The target is a MerR family transcriptional regulator from Rhodobacterales, possibly just one domain of it.

Target sequence: MMIGEFARAAGLSIYTVRFYEKIGLIPAPPRDAGGRRVYSDDSLGWIRFLKQLNATGMKQADRVRYAALRLQGEATYTERRKMLEAHYDKIRADLTALQKTSDLMQSKISLYQRLEAELAASEKDNNND

Starting binder sequence: DLEREFEEFLEEAEEFDKENDEFERRVRNGELTPEEKEEFYEKEDRMFDKMDEFIEAFLKAQQ

Predicted starting complex, target first:
Amino acid sequence: MMIGEFARAAGLSIYTVRFYEKIGLIPAPPRDAGGRRVYSDDSLGWIRFLKQLNATGMKQADRVRYAALRLQGEATYTERRKMLEAHYDKIRADLTALQKTSDLMQSKISLYQRLEAELAASEKDNNND
Amino acid sequence: DLEREFEEFLEEAEEFDKENDEFERRVRNGELTPEEKEEFYEKEDRMFDKMDEFIEAFLKAQQ
């Protein structure tokens, strides 16, 4: 697919696609006989995975290293697995922290619901008086 | 200065995205001569070279 079609499917600007190419997150595309850059459909799945790694806080340097290891093929399976295990542990810790925050938010929401009911009751008493 | 140059470049890159979408539509519809396609591919290369300059400057500033 052409660069514009690829960028749209990946949810990126053309500049961000070029940035990913320059820092080694994705390979540079081959050109066809007419000189057109040709981006593969398989690269979309890879981009989506990289976006998940980024969204969950993997640093750019680590994402670049993971991409470089991937290009080396099966010789780097163990190194890549260890990187994902470390990131998985971070994600699990973040989930625990988010659960605690979610519980706190639920408690705060319940508090305000009670305070709103108390205020409504106070306003009703004032109006009856 | 360099910050102003980058902001002007981002505007240029946004315009390029729009031009590229139109170019790709016309390629799919067979609306372009070989010369018109080659002209746009040369523009792509120049834009990518300019993108590379700003990317390299950004990476250097991180060091």
């Amino acid at each position: 697919m052409m660069i514009g079609e690829f960028a749209r499917a990946a949810g990126l600007s053309i500049y961000t696609v070029r940035f990913y190419e320059k820092i080694g997150l994705i390979p540079a595309p081959p050109r066809d006989a007419g000189g057109r850059r040709v981006y593969s459909d398989d690269s979309l799945g890879w981009i989506r995975f990289l976006k998940q790694l980024n969204a969950t806080g993997m640093k750019q340097a680590d994402r670049v290293r993971y991409a470089a290891l991937r290009l080396q093929g099966e010789a780097t399976y163990t190194e890549r697995r260890k990187m994902l295990e470390a990131h998985y542990d971070k994600i699990r810790a973040d989930l625990t922290a988010l659960q605690k925050t979610s519980d706190l938010m639920q408690s705060k929401i319940s508090l305000y619901q009670r305070l709103e009911a108390e205020l409504a009751a106070s306003e009703k008493d004032n109006n009856n008086d | 200065d360099l910050e102003r140059e980058f902001e002007e470049f981002l505007e240029e890159a946004e315009e390029f995205d729009k031009e590229n979408d139109e170019f790709e539509r016309r390629v799919r519809n067979g609306e372009l001569t070989p010369e018109e396609k080659e002209e746009f591919y040369e523009k792509e290369d120049r834009m990518f070279d300019k993108m590379d300059e700003f990317i390299e400057a950004f990476l250097k500033a991180q060091q």

All structures here, and the effect of every swap, are computed predictions rather than measurements.

The starting binder is the incumbent, the best design so far. In its first helix, F6 grazes target Y15 and D17 rests against target I14; in its second, Y41 lies on target R36. Can F6L/D17K/Y41F be expected to help it engage the target?

No, the mutant is predicted to be much worse. It has no reliable docked arrangement, so its contacts are unknown. Replacing an acid with lysine may be unwelcome on this arginine-rich surface, but no swap can be blamed individually.

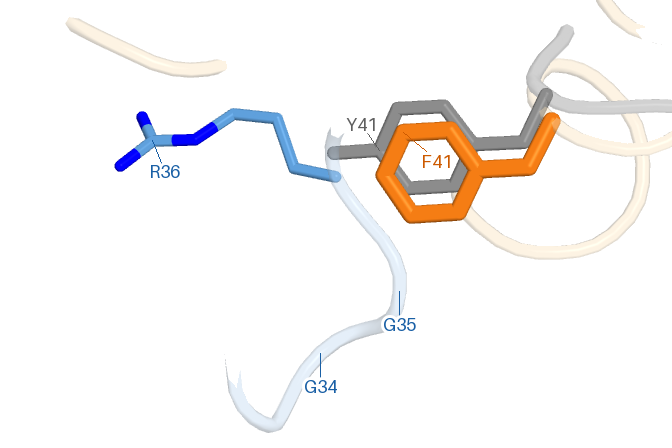
The binder's Y41F swap near target G34, G35 and R36, with the old side chain gray, the new one orange and target residues blue. Throughout, dashed lines are the polar contacts of just the one model drawn; a bond that most other predictions lack is treated as absent in the text.

Binder F54, in the second helix, only brushes target Y15. Does F54I make for a better or a worse binder in the prediction?

A worse binder. I54 brushes Y15 too, so the contacts do not explain the loss. The aromatic ring may support the binder's own helix packing in a way that isoleucine cannot.

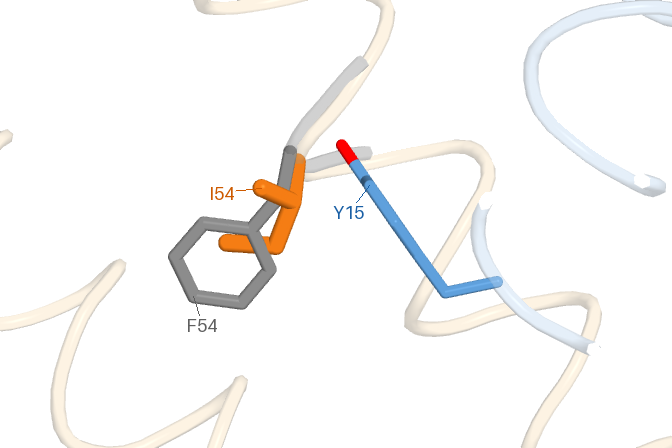
The binder's F54I swap beside target Y15.

Binder F6 skims target Y15, D17 meets target I14, and L59, near the end of the second helix, nestles against target I23. True or false: F6L/D17S/L59K is predicted to cost some binding.

True, and the predicted loss is large. The mutant cannot be placed on the target with confidence. Lysine would put a charge against hydrophobic I23, a plausible cost, although F6L and D17S could also contribute.

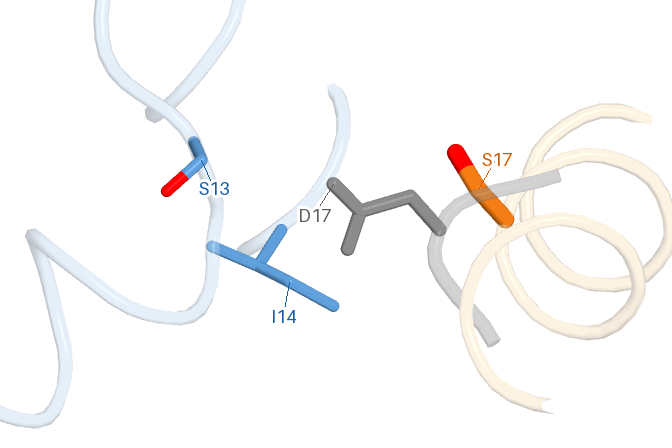
The binder's D17S swap with target S13 and I14.

Binder N20 touches target I14, and Y41 touches target R36. Binder E24, in the first helix, lies against target M2 and G4, hydrogen-bonds to the backbone of G4 and E5, and forms a salt bridge with R8. Is any binding penalty expected from N20L/E24M/Y41S?

Yes, a heavy one is predicted, and no dependable complex emerges. Methionine cannot reproduce glutamate's polar contacts, serine offers R36 little surface, and leucine may crowd position 20. Their separate effects are unknown.

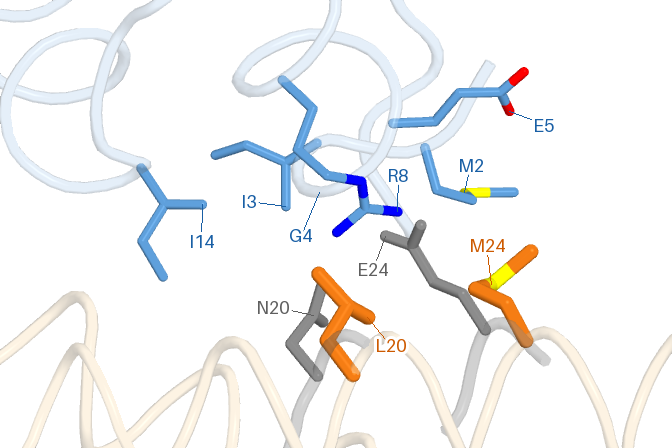
The binder's E24M and N20L swaps with target M2, I3, G4, E5, R8 and I14.

In the second helix, binder E56 makes a salt bridge with target K22. Does E56A make the modelled binding weaker?

Not weaker, just about equivalent, so the incumbent stays. A56 has no lasting contact with the target. The lost bridge seems dispensable, perhaps because binder D52 also pairs with K22 in the incumbent.

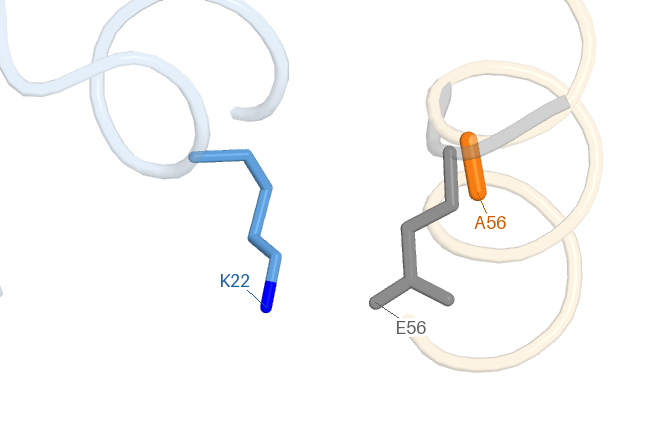
The binder's E56A swap beside target K22.

Along the binder's second helix, E44 pairs with target R37, F54 grazes target Y15, and L59 sits against target I23. How does E44L/F54L/L59Q alter predicted recognition of the target?

Recognition worsens sharply, leaving no trustworthy placement. The mutant gives up a charge partner for R37 and puts a polar amide next to I23. It also removes the ring at position 54, as the unfavorable F54I did. Any of these could matter.

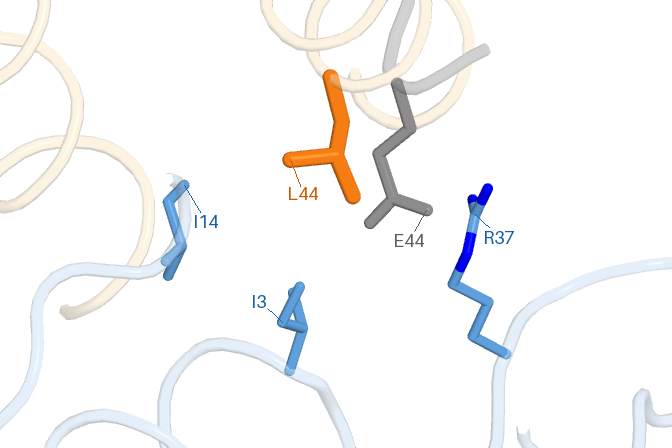
The binder's E44L swap with target I3, I14 and R37.

Binder E24 touches target M2 and G4, hydrogen-bonds to the G4 and E5 backbone, and pairs with R8. Can E24F be regarded as beneficial for predicted binding?

No, it is strongly detrimental in the prediction, and the binder's position becomes uncertain. Phenylalanine surrenders the polar contacts, and its broad, rigid ring may be too bulky so close to the target's backbone. This mutant alone cannot separate those explanations.

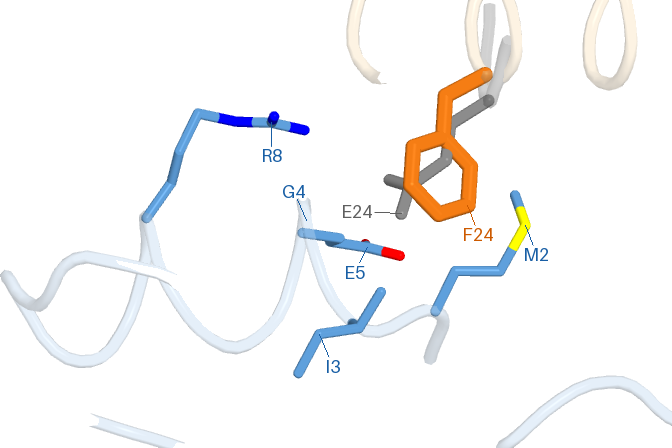
The binder's E24F swap, overlaid on the earlier design's pose, with target M2, I3, G4, E5 and R8.

Binder N20, in the first helix, leans on target I14. Would you expect a better or a worse binder from N20T?

A better binder is predicted, and this mutant becomes the incumbent. T20 still leans on I14, so no new partner accounts for the gain. Threonine is compact and carries a methyl group, which probably suits the hydrophobic isoleucine better than asparagine's amide does.

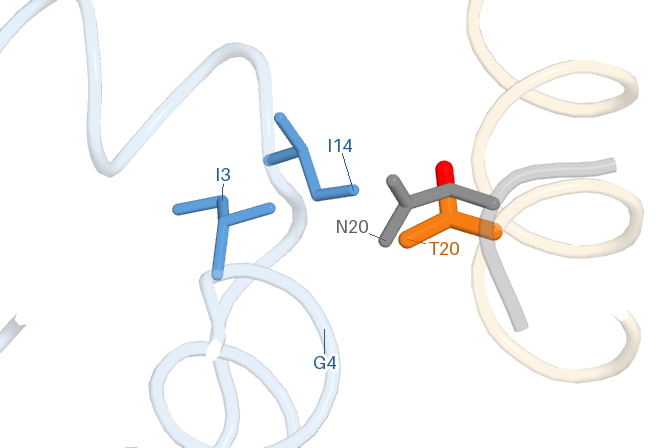
The binder's N20T swap with target I3, G4 and I14.

In the incumbent, now carrying T20, binder E56 pairs with target K22. True or false: E56D would cost some of the computed binding.

False; predicted binding is about the same, and the swap is not kept. D56 maintains the salt bridge despite being shorter. Since alanine was also tolerated, this position appears to contribute little.

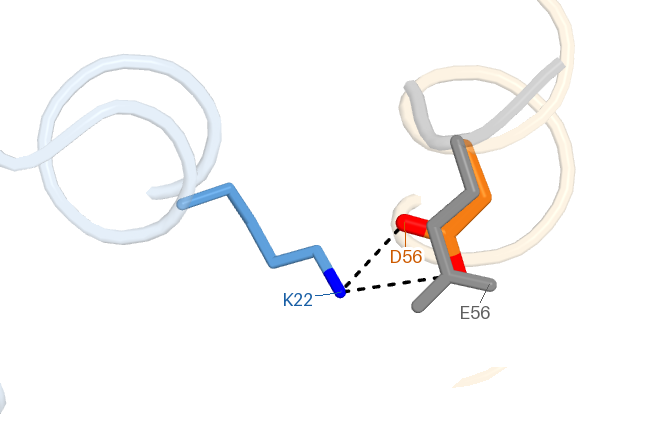
The binder's E56D swap beside target K22.

Binder E7, early in the first helix, makes no persistent contact with the target. Is there any predicted penalty from E7A?

None to speak of, and no bonus either, so E7 stays. A7 is likewise out of contact. Alanine fits helices well, and the missing charge presumably lies too far from the interface to matter.

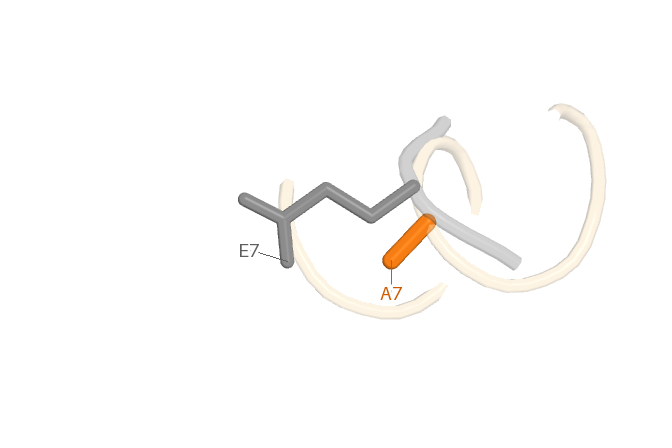
The binder's E7A swap, with no target residue close enough to draw.

In the incumbent, binder E24 touches target M2 and G4 and hydrogen-bonds to the backbone of G4 and E5. Binder Y41 rests on target R36, and E44 pairs with target R37. Might E24Q/Y41M/E44P weaken the modelled binding?

Yes, it is predicted to be far weaker, with no convincing bound arrangement. Proline is a natural suspect, since it lacks the backbone NH that a helix needs and removes the acid facing R37. The other swaps remain possible contributors.

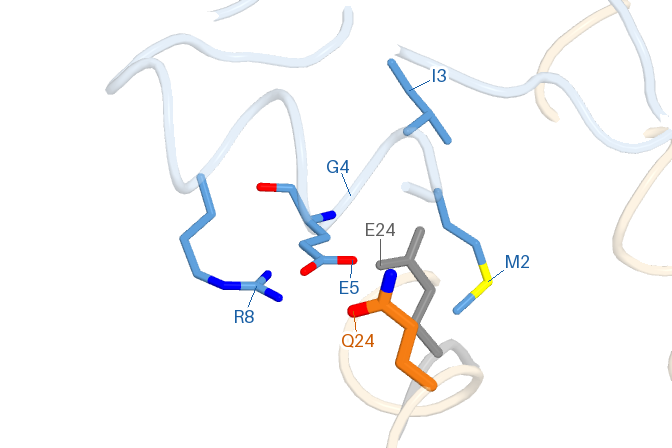
The binder's E24Q swap, overlaid on the earlier design's pose, with target M2, I3, G4, E5 and R8.

Binder V27, late in the first helix, sits against M2 in a target loop. How does V27K change predicted recognition?

Recognition deteriorates greatly, and the mutant finds no reliable position on the target. A small hydrophobic side chain suits methionine, whereas a long, positive one probably fits poorly and may be repelled by nearby target R36.

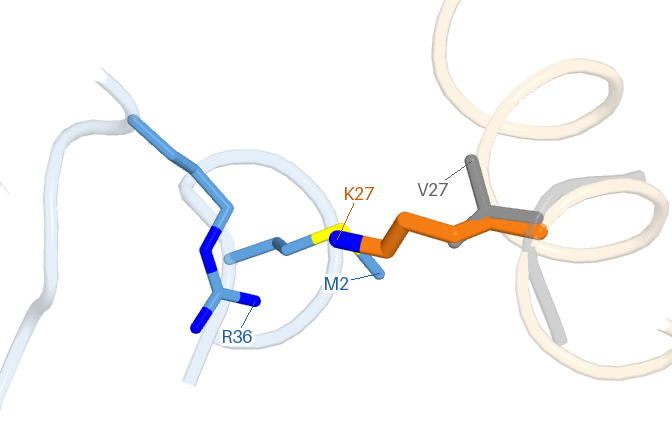
The binder's V27K swap, overlaid on the earlier design's pose, with target M2 and R36.

Binder E24 contacts target M2 and G4 and the backbone of G4 and E5. Binder F48, midway along the second helix, lies against target I3, I14, R18 and R37, while E56 pairs with target K22. Can E24L/F48L/E56D be expected to improve engagement?

Yes, it is predicted to be beneficial, and all three swaps join T20 in the new incumbent. L24 rests on target E5 without the old hydrogen bonds, L48 keeps I3 and R18, and D56 still pairs with K22. Elsewhere, binder T20 gains target G4, Y41 gains M2, and E38 forms a salt bridge with R36. Binder D17 no longer packs against I14, V27 leaves M2, and D45 loses its bridge to R37.

The leucines may let the helices settle differently, though neither is tested alone; E56D by itself made little difference. Glutamate at 24 is evidently replaceable in this setting, which makes bulk the likelier problem with E24F.

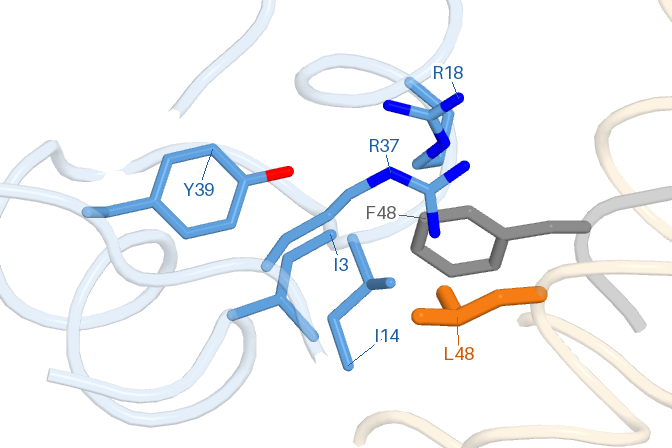
The binder's F48L swap with target I3, I14, R18, R37 and Y39.

Binder E14, in the first helix, has no stable contact with the target. Does E14A give a better or a worse binder in the prediction?

Neither; it stays comparable, and the incumbent remains. A14 makes no steady contact either. As with E7A, trimming an acid outside the interface seems to matter little.

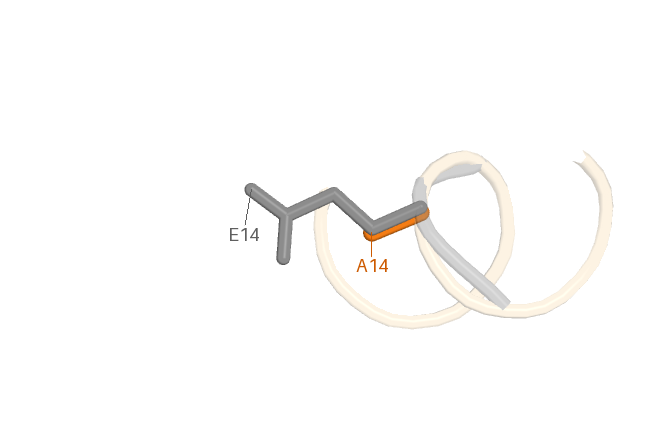
The binder's E14A swap, with no target residue near enough to show.

Binder F9 lies on target Y15. Binder D17 now touches target S13 and hydrogen-bonds to the backbone of I14, while D45 both rests on target R36 and forms a salt bridge with it. True or false: F9R/D17S/D45P is expected to cost binding.

True, much of the predicted binding is lost, and no credible pose remains. Arginine replaces an aromatic contact with a charge, serine may miss the backbone hydrogen bond, and proline removes an acid while probably distorting the second helix. The damage cannot be apportioned among them.

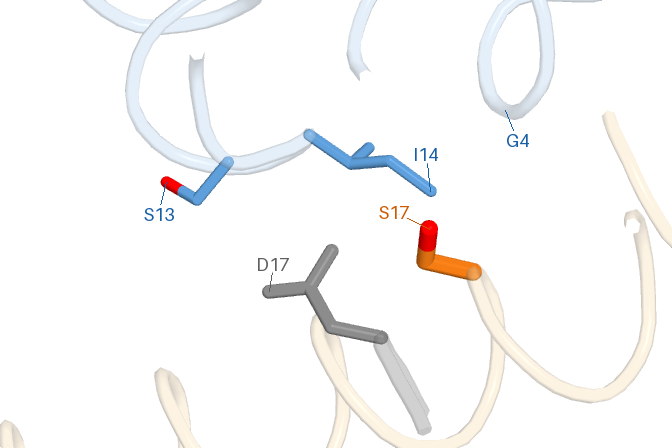
The binder's D17S swap with target G4, S13 and I14.

Binder F16 presses on target I14, D21 just reaches target R8, and E38 pairs with target R36. Is a binding penalty predicted for F16Y/D21E/E38K?

Yes, a large one, and the mutant's placement is unresolved. Lysine at 38 would turn attraction to R36 into repulsion, and tyrosine adds a hydroxyl near hydrophobic I14. D21E looks milder, but none of the swaps is isolated.

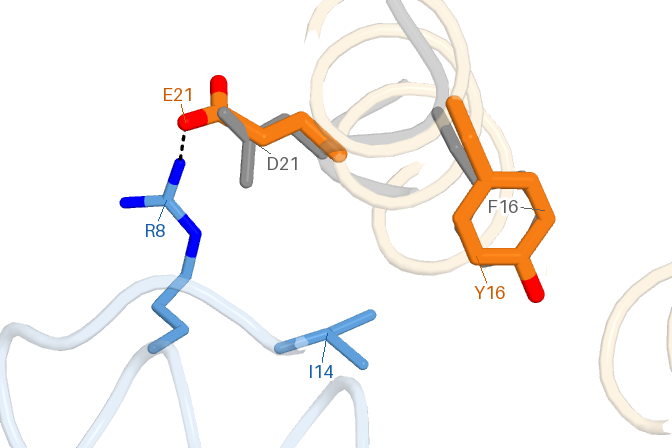
The binder's F16Y and D21E swaps with target R8 and I14.

The best design overall carries N20T/E24L/F48L/E56D. It is predicted to bind far better than the starting binder, with a confidently modelled interface.

Final binder sequence: DLEREFEEFLEEAEEFDKETDEFLRRVRNGELTPEEKEEFYEKEDRMLDKMDEFIDAFLKAQQ

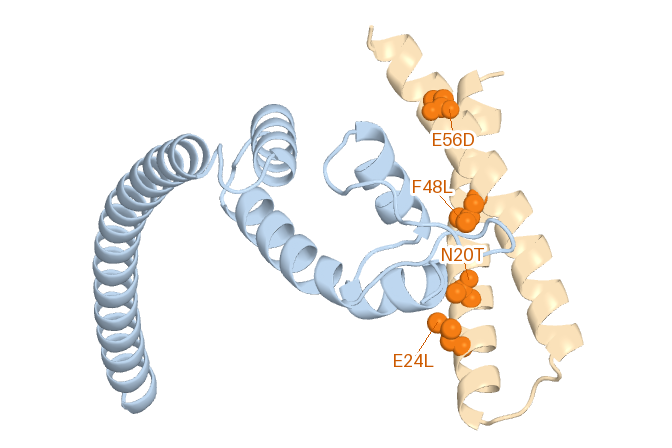
The whole final complex, with the target pale blue, the binder pale orange and side chains that differ from the start as orange spheres.

On this target, the predictions favor hydrophobic packing bordered by acids. Binder F9, F16, M51, I55, F58 and L59 cover target I14, Y15, F19 and I23, with L48 against I3 and R18 and Y41 against M2 and R36. Binder D17 hydrogen-bonds to the target backbone, E38 and D45 pair with R36, and D52 pairs with R18 and R37. These roles come from the modelled contacts rather than from single swaps.

The clearest preference is for compact threonine over asparagine at binder position 20, against target I14. Leucines at 24 and 48 are favored in combination. Phenylalanine is preferred to isoleucine at 54 despite its slight contact, while positions 7, 14 and 56 tolerate alanine. The predictions argue against phenylalanine at 24 and lysine at 27. Less certainly, because the evidence comes from combined swaps, they also discourage prolines in the second helix, polar replacements for F9 or L59, and positive charges facing the target's arginines.